# Editing a minibinder against a DUF3298 domain-containing protein

The starting design was a 64-residue minibinder that the modelling could not seat with any confidence on its target, a DUF3298 domain-containing protein from Bacillota. All structures here were computed, and each effect on binding was judged from how a prediction model scored the interface, not from measurement.

Target sequence: MVNQAAERIVNAKLMEMSQVKRLPEQPLDYTYTGDYEVVFFHKTLLELELNGYNYPFGAAHGMPSRMYAIINLSNGHMYSLQELFKPGSRYLEELSRLVGQQIKNDPQYAYVFPGSYTGIKADQLFYVTNEALHLVFAPYDIGPYAVGFPEFTIPFDDIMNIVNTEGEFWQSFH

Starting binder: MEVTIRIRKEEEDDRIRVEFIIRDDDDTLRVIVYADDLRDALRAIAAILAALYASGIDFELSRR

The predicted pose of the binder on its target:
Amino acid sequence: MVNQAAERIVNAKLMEMSQVKRLPEQPLDYTYTGDYEVVFFHKTLLELELNGYNYPFGAAHGMPSRMYAIINLSNGHMYSLQELFKPGSRYLEELSRLVGQQIKNDPQYAYVFPGSYTGIKADQLFYVTNEALHLVFAPYDIGPYAVGFPEFTIPFDDIMNIVNTEGEFWQSFH
Amino acid sequence: MEVTIRIRKEEEDDRIRVEFIIRDDDDTLRVIVYADDLRDALRAIAAILAALYASGIDFELSRR
Repeated sequence: MVNQAAERIVNAKLMEMSQVKRLPEQPLDYTYTGDYEVVFFHKTLLELELNGYNYPFGAAHGMPSRMYAIINLSNGHMYSLQELFKPGSRYLEELSRLVGQQIKNDPQYAYVFPGSYTGIKADQLFYVTNEALHLVFAPYDIGPYAVGFPEFTIPFDDIMNIVNTEGEFWQSFH
Repeated sequence: MEVTIRIRKEEEDDRIRVEFIIRDDDDTLRVIVYADDLRDALRAIAAILAALYASGIDFELSRR
């Protein structure tokens, strides 16, 4: 049966992953559940957006959380933002400049708190599509809670000078 | 084949529970793994999906 083949594959892979520990058989009193969406899938690159929600006791509202898993299905590697760019490039500086220009020039970002934007971090939330890099901020990073997760789109055409088109990451979806 | 992935943080022991639900016609396979943190959980997800993909199993991700 197809599920038996899938079970063998999954179990074999789990045996390889010694760092993933099996839990005790105890019930747990409370949980929080994260949801995911497929935000991009092309060639061997799969990108998942993982959303969670943590409600601190006594708070007026919960704190949403988000992560992106940028996965090459041919080898199981998860890409960092740095891996999209040429080694030694000043990619954080360039991305920071481009996002800063959008904040300054585009009325849709008028909500950004003065002085809150300090540039793009090495661990910035991001995902890609065929034509653009998408950079994502968490709530309160540069704006009010009600805005959610601010997102900036940078077309690859604007940054081809720093993108590593010979790199594994670029080639996973191009 | 349809694969659903459910992820939750276990408050009691601060581990991440990852559940893979794999459905094919009349059959359902459930696999539950636990990771020490979200990064390890994501690595488990990537590894499992990559293994299925490399084996030539056609699957779709679903959010049921």

A script chose the edits. Each variant was built on, and compared with, the best design so far, called the reference. Edited residues always belong to the binder.

## The strands

The first variant, p.Glu11Thr + p.Arg15Leu, replaced charged residues in the first and second strands, neither of which had reliable contacts. It ranked better and became the reference. Thr11 packed on target Thr31, while Leu15 grazed target Lys21 and Leu23. Threonine suits strands and leucine suits nonpolar neighbours, so either may have helped settle the pose.

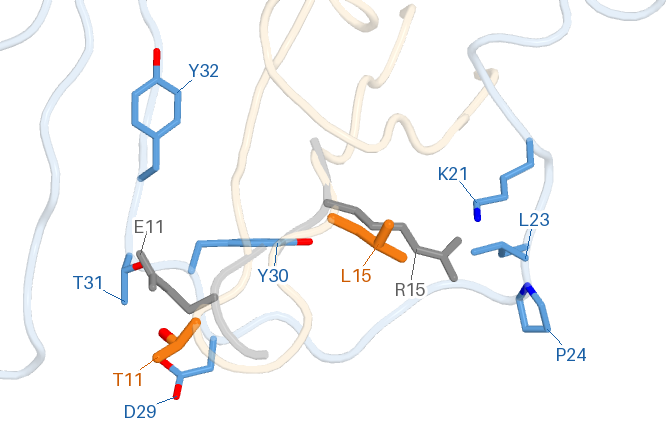
The p.Glu11Thr + p.Arg15Leu edits near target Lys21, Leu23 and Thr31, with old side chains gray, new ones orange and target residues blue. Each close-up shows one of several predicted models, with close polar atoms joined by dashes; the text follows the consensus of the predictions, so the two can differ.

Next came p.Tyr34Phe + p.Ile45Val. Tyr34, in the third strand, lay against target Leu23 and Gln26 and hydrogen-bonded to the backbones of Lys21 and Gln26; helical Ile45 brushed target Leu48. The ranking hardly moved, and the reference stayed. Phe34 retained only the Leu23 contact, and Val45 still brushed Leu48, suggesting that the tyrosine hydroxyl was dispensable, although salt bridges also changed elsewhere.

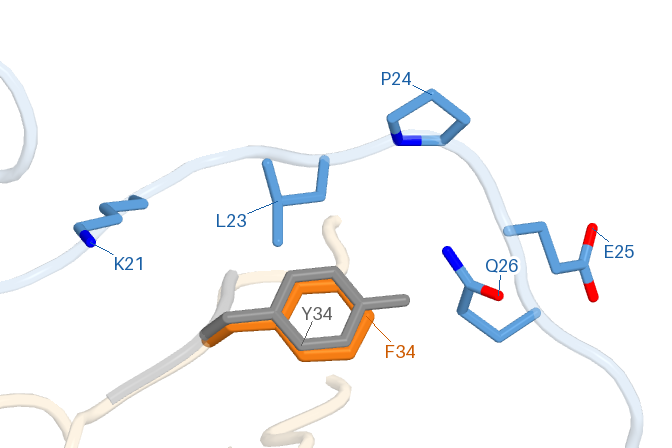
The p.Tyr34Phe edit beside target Lys21, Leu23 and Gln26.

In p.Lys9Tyr + p.Arg63His, the outgoing first-strand lysine had paired its backbone with target Thr31 and Tyr32 and packed on Tyr32. Arg63, in the tail, had rested on target Tyr36 and formed a salt bridge with Glu37. This variant was inferior by the score. Tyr9 reached target Leu28 but kept backbone pairing only with Tyr32, and His63 touched Glu37 without a salt bridge. Binder Ile7 also lost its backbone bond to target Gly34. Weaker pairing or the missing charge could have been responsible.

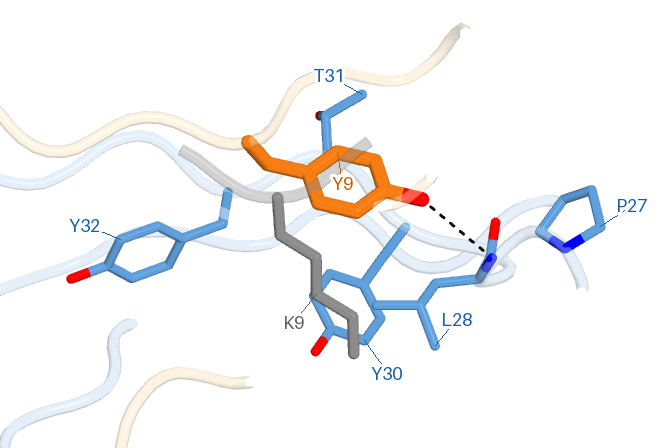
The p.Lys9Tyr edit among target Leu28, Thr31 and Tyr32.

The single edit p.Lys9Met revisited that lysine beside target Thr31 and Tyr32. It ranked better and was carried forward. The pose shifted: Met9 packed on target Tyr32 and Leu50 and paired with the backbone of Gly34, while binder Ile7 moved onto target Tyr36. A flexible, uncharged side chain probably fitted this hydrophobic patch more comfortably than lysine.

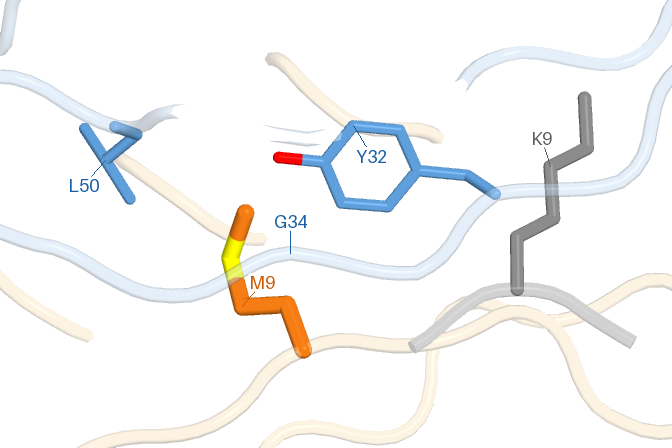
The p.Lys9Met edit near target Tyr32, Gly34 and Leu50, with the old binder laid onto the new pose.

## The helix and the flanking strand and tail

With p.Ala54Arg + p.Ser62Val, the script changed a helix residue lacking any steady contact and a tail residue whose backbone bonded to target Tyr36. The score was essentially level, so neither edit was kept. Arg54 reached target Ser74, and Val62 preserved the bond, as expected of a main-chain interaction.

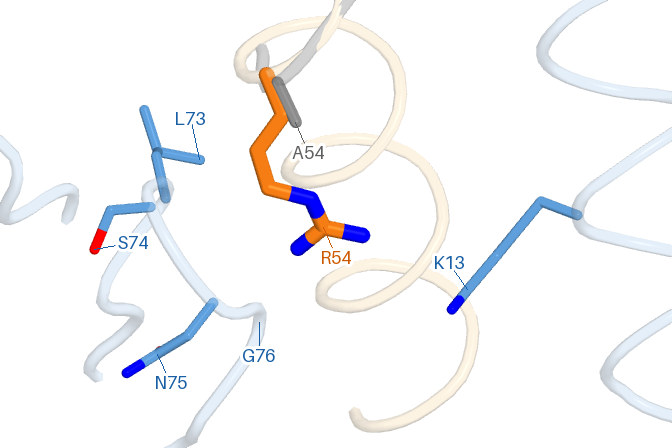
The p.Ala54Arg edit near target Lys13 and Ser74.

The variant p.Ile7Trp + p.Ile22Trp + p.Leu42Lys altered three hydrophobic residues. Ile7 had packed on target Tyr36, second-strand Ile22 had skimmed target Asn3 and Val10, and helical Leu42 had nestled against target Leu50, Met67 and Met78. It ranked far worse, and no reliable pose remained. Burying a lysine is costly, but the two bulky tryptophans could equally have disrupted the fit.

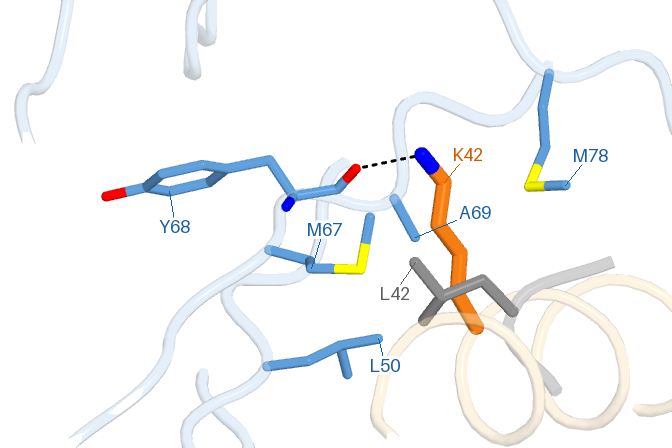
The p.Leu42Lys edit facing target Leu50, Met67 and Met78.

Two arginines were exchanged in p.Arg6Lys + p.Arg43Met: one in the first strand, salt-bridged to target Asp35, and one in the helix, lying on target Met78. The result was inferior by the score. Met43 still packed on Met78, but Lys6 merely grazed target Tyr36. Losing the bridge may have mattered, though neither edit was tested alone.

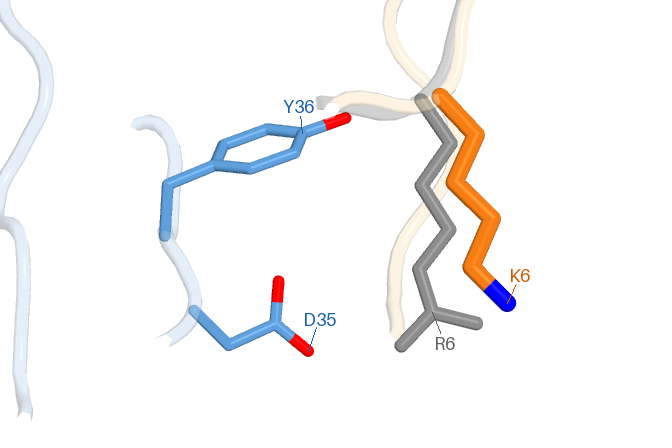
The p.Arg6Lys edit beside target Asp35 and Tyr36.

The pair p.Arg6Gln + p.Arg63Val replaced the salt-bridge partners of target Asp35 and Glu37; Arg63 had also packed on Tyr36 and bonded to its backbone. This variant ranked worse. Gln6 made only slight contact with Tyr36, and Val63 kept just the packing on Glu37. Neutral side chains presumably served this acidic stretch less well.

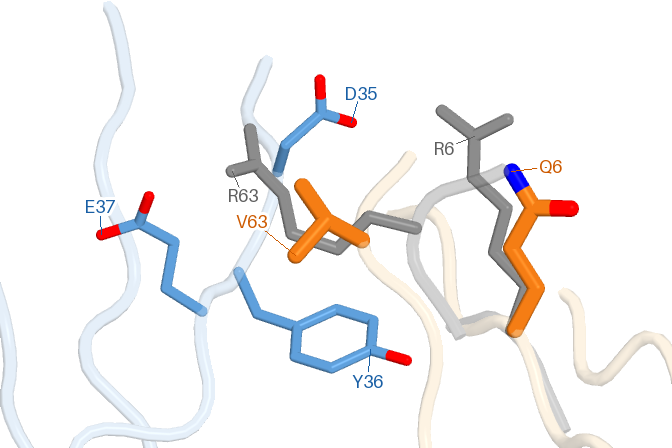
The p.Arg63Val and p.Arg6Gln edits along target Asp35, Tyr36 and Glu37.

On its own, p.Arg39Phe changed a helix residue that had only brushed target Met78. It ranked about level with the reference and was set aside. Phe39 packed more fully on Met78, but that extra contact evidently added little.

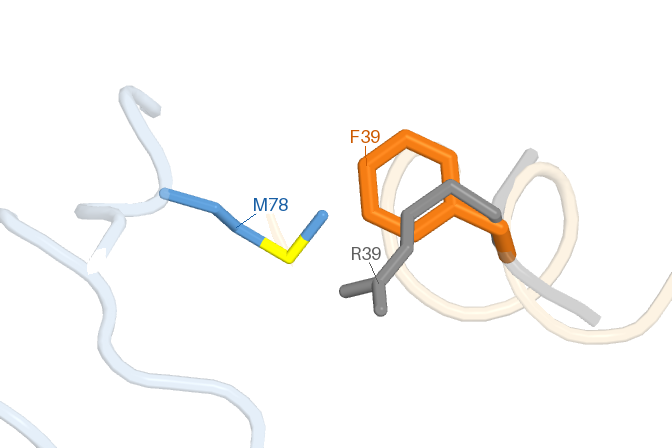
The p.Arg39Phe edit next to target Met78.

## The loops and the hydrophobic face

In p.Asp14Glu + p.Asp40Glu + p.Leu49Gln, loop residue Asp14 had touched target Pro24 and Pro27 and bonded to the backbone of Leu28. In the helix, Asp40 had no steady partner, and Leu49 lightly touched target Leu46, Leu48 and Leu73. The variant was far inferior by the score and could not be placed confidently. A polar glutamine among leucines, or a longer side chain in the loop, might explain this.

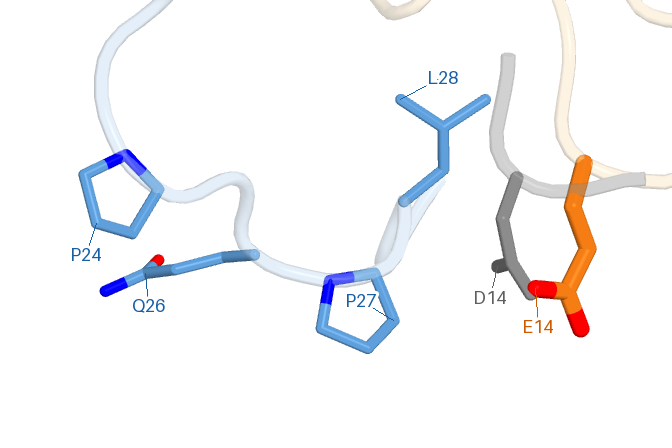
The p.Asp14Glu edit near target Pro24, Pro27 and Leu28.

The variant p.Ile7Phe + p.Asp37Ser + p.Ala50Leu involved the isoleucine on target Tyr36, a loop aspartate grazing target Tyr30, and a helix alanine against target Leu73. It ranked much worse. Ser37 still grazed Tyr30, Phe7 added target Leu48 and Leu50, and the binder's new Leu50 spread across target Leu73 to Gly76. Binder Val33 and Tyr53, however, lost their contacts with target Leu14 and Thr44. The larger side chains may have wedged the surfaces apart.

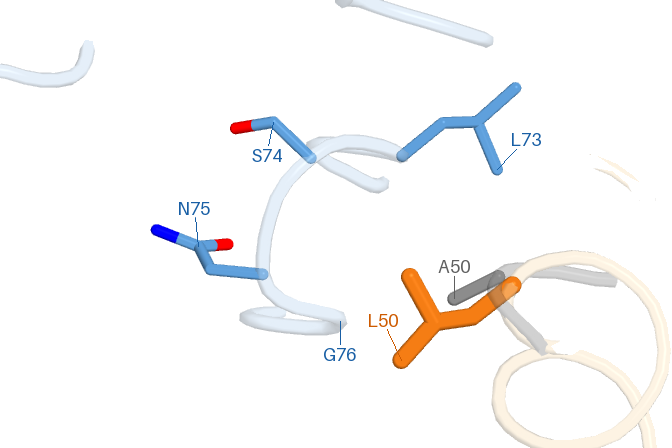
The p.Ala50Leu edit against target Leu73, Ser74, Asn75 and Gly76.

The lone edit p.Leu38Thr shortened a helix residue that had packed on target Tyr30, Tyr32 and Met67. By the score it was inferior. Thr38 kept Tyr32 and Met67 but missed Tyr30, with which binder Thr11 also lost contact. This aromatic patch seemed to need leucine's reach and nonpolar surface.

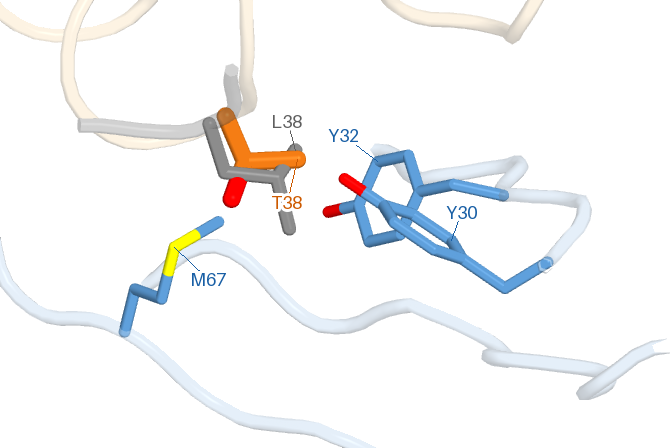
The p.Leu38Thr edit among target Tyr30, Tyr32 and Met67.

Another single edit, p.Arg8Asn, replaced a first-strand residue in glancing contact with target Gly34. The ranking was much the same, and the reference stood. Asn8 had no steady partner, suggesting that this side chain contributed little to the interface.

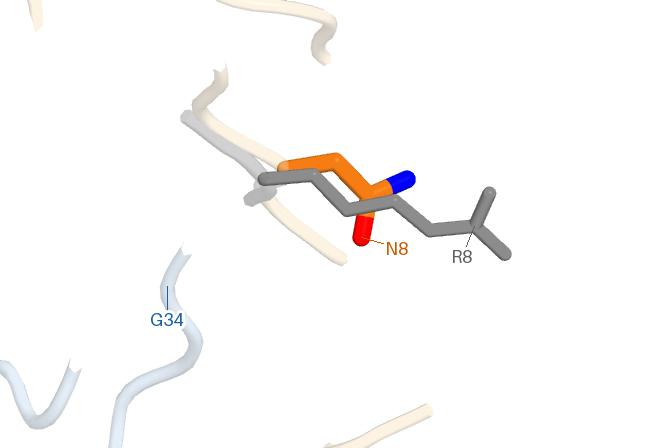
The p.Arg8Asn edit near target Gly34.

Two small residues grew in p.Val31Tyr + p.Ala46Ile. Third-strand Val31 had sat on target Val10 and Leu14, and helical Ala46 on target Ile71 and Met78. The variant ranked far worse. Tyr31 added a hydrogen bond to target Asn11, and Ile46 reached target Gly76, but binder Met9, Thr11 and Asp14 lost packing on target Tyr32, Tyr30 and Pro24, respectively. Added bulk probably disturbed the fit further along the interface.

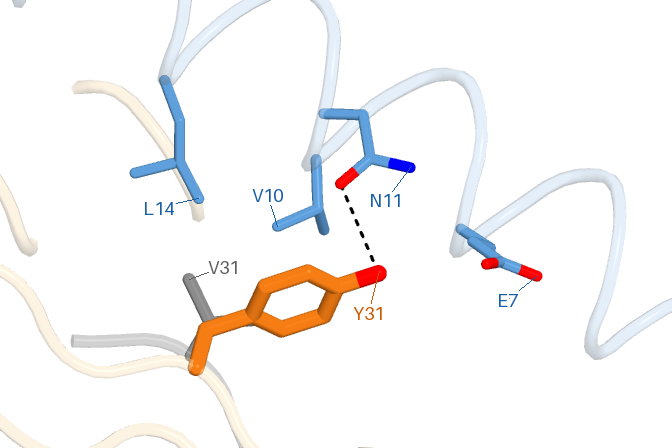
The p.Val31Tyr edit beside target Val10, Asn11 and Leu14.

Then came p.Asp14Gly + p.Arg39Phe + p.Ala50Ser, at the loop residue meeting target Pro24, Pro27 and Leu28 and the helix residues touching target Met78 and Leu73. Superior by the score, it became the reference. Gly14 paired backbone to backbone with target Leu28, on which binder Ile16 now packed. Phe39 lay on target Met67, Ser50 stayed on Leu73, and binder Asp36 no longer sat close to the like-charged target Glu25. Glycine's flexibility may have let the loop settle, but the credit could not be assigned, and p.Arg39Phe alone had been neutral.

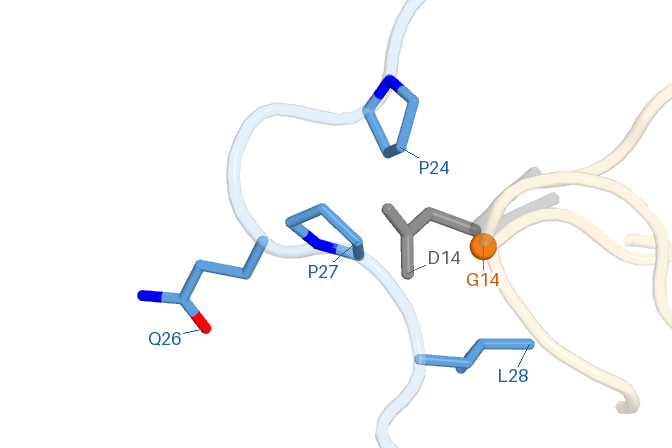
The p.Asp14Gly edit near target Pro24, Pro27 and Leu28.

The variant p.Asp36Pro + p.Arg64Asn changed a loop residue skimming target Pro24 and Leu28, and the terminal residue, which had no steady contact. It scored on a par with the reference and was not adopted. Pro36 packed on Pro24, and Asn64 grazed target Asp35. Binder Arg6 lost its salt bridge to Asp35 without a net penalty, so that bridge appeared dispensable here.

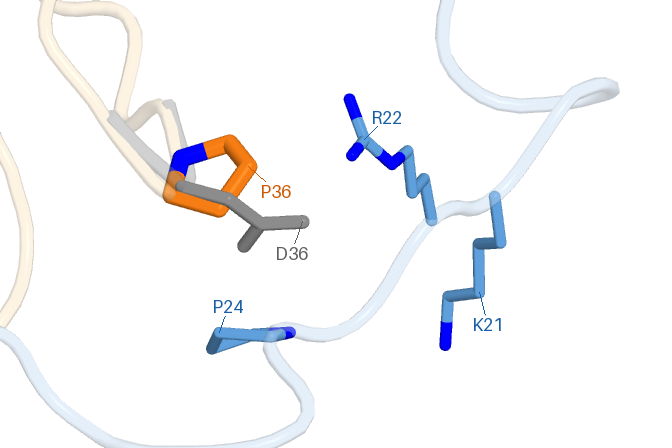
The p.Asp36Pro edit near target Lys21, Arg22 and Pro24.

In p.Leu42Ile + p.Ala54Arg + p.Arg64Asn, Leu42 had packed on target Leu50, Met67, Ala69 and Met78, while the other two residues lacked steady partners. This variant ranked better and became the reference. Ile42 kept the same neighbours, Arg54 touched target Ser74 but approached the like-charged Lys13, and Asn64 brushed target Asp35, which again lost its bridge to binder Arg6. Binder Ser50 gained hydrogen bonds to the backbones of target Leu73 and Gly76. A subtle reseating of the helix could explain the gain, though no edit was isolated.

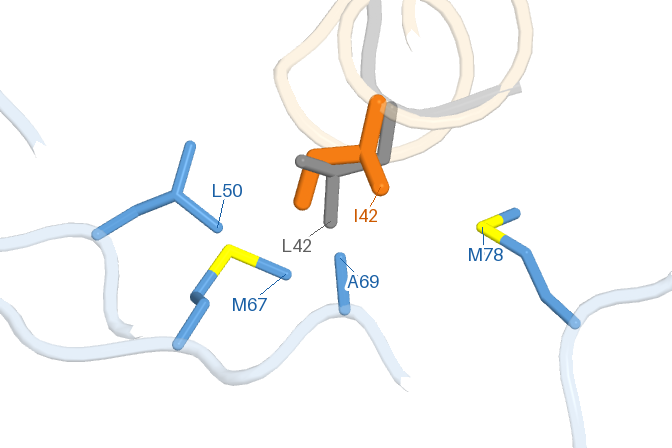
The p.Leu42Ile edit among target Leu50, Met67, Ala69 and Met78.

## The whole interface

That last variant was the best overall, ranking far better than the start, with a confidently predicted interface.

Final binder: MEVTIRIRMETEDGLIRVEFIIRDDDDTLRVIVYADDLFDAIRAIAAILSALYRSGIDFELSRN

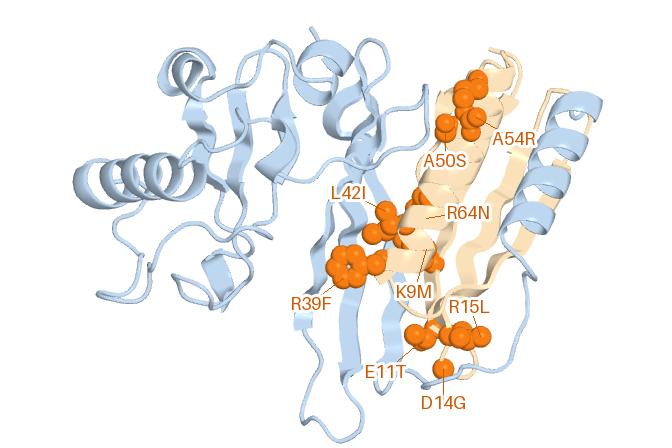
The final complex, with the target pale blue, the binder pale orange and side chains that differ from the start as orange spheres.

The predictions favored backbone pairing along the target's Leu28 to Tyr36 stretch, made by binder Ile5, Met9, Thr11 and Gly14. They also favored moderately sized hydrophobic side chains: Met9 on target Leu50, Leu38 on target Tyr32 and Met67, and Ile42 on target Leu50, Met67, Ala69 and Met78. Single edits supported methionine over lysine at position 9 and leucine over threonine at 38.

Binder Val31, Val33 and Leu52 covered the target's helix from Ala6 to Met17, while the small Ala46 and Ser50 fitted against target Ile71 and Leu73, with serine bonding to the nearby backbone. Binder Arg63 supplied a positive partner for target Glu37, and both variants that replaced it ranked worse.

The predictions disfavored variants with extra bulk at binder positions 7, 14, 22, 31, 46 or 50, lysine at 42, or glutamine at 49, although these edits came in combinations and their individual costs remained uncertain. Overall, they favored a snug nonpolar fit with intact backbone pairing over large side chains that simply touched more of the target.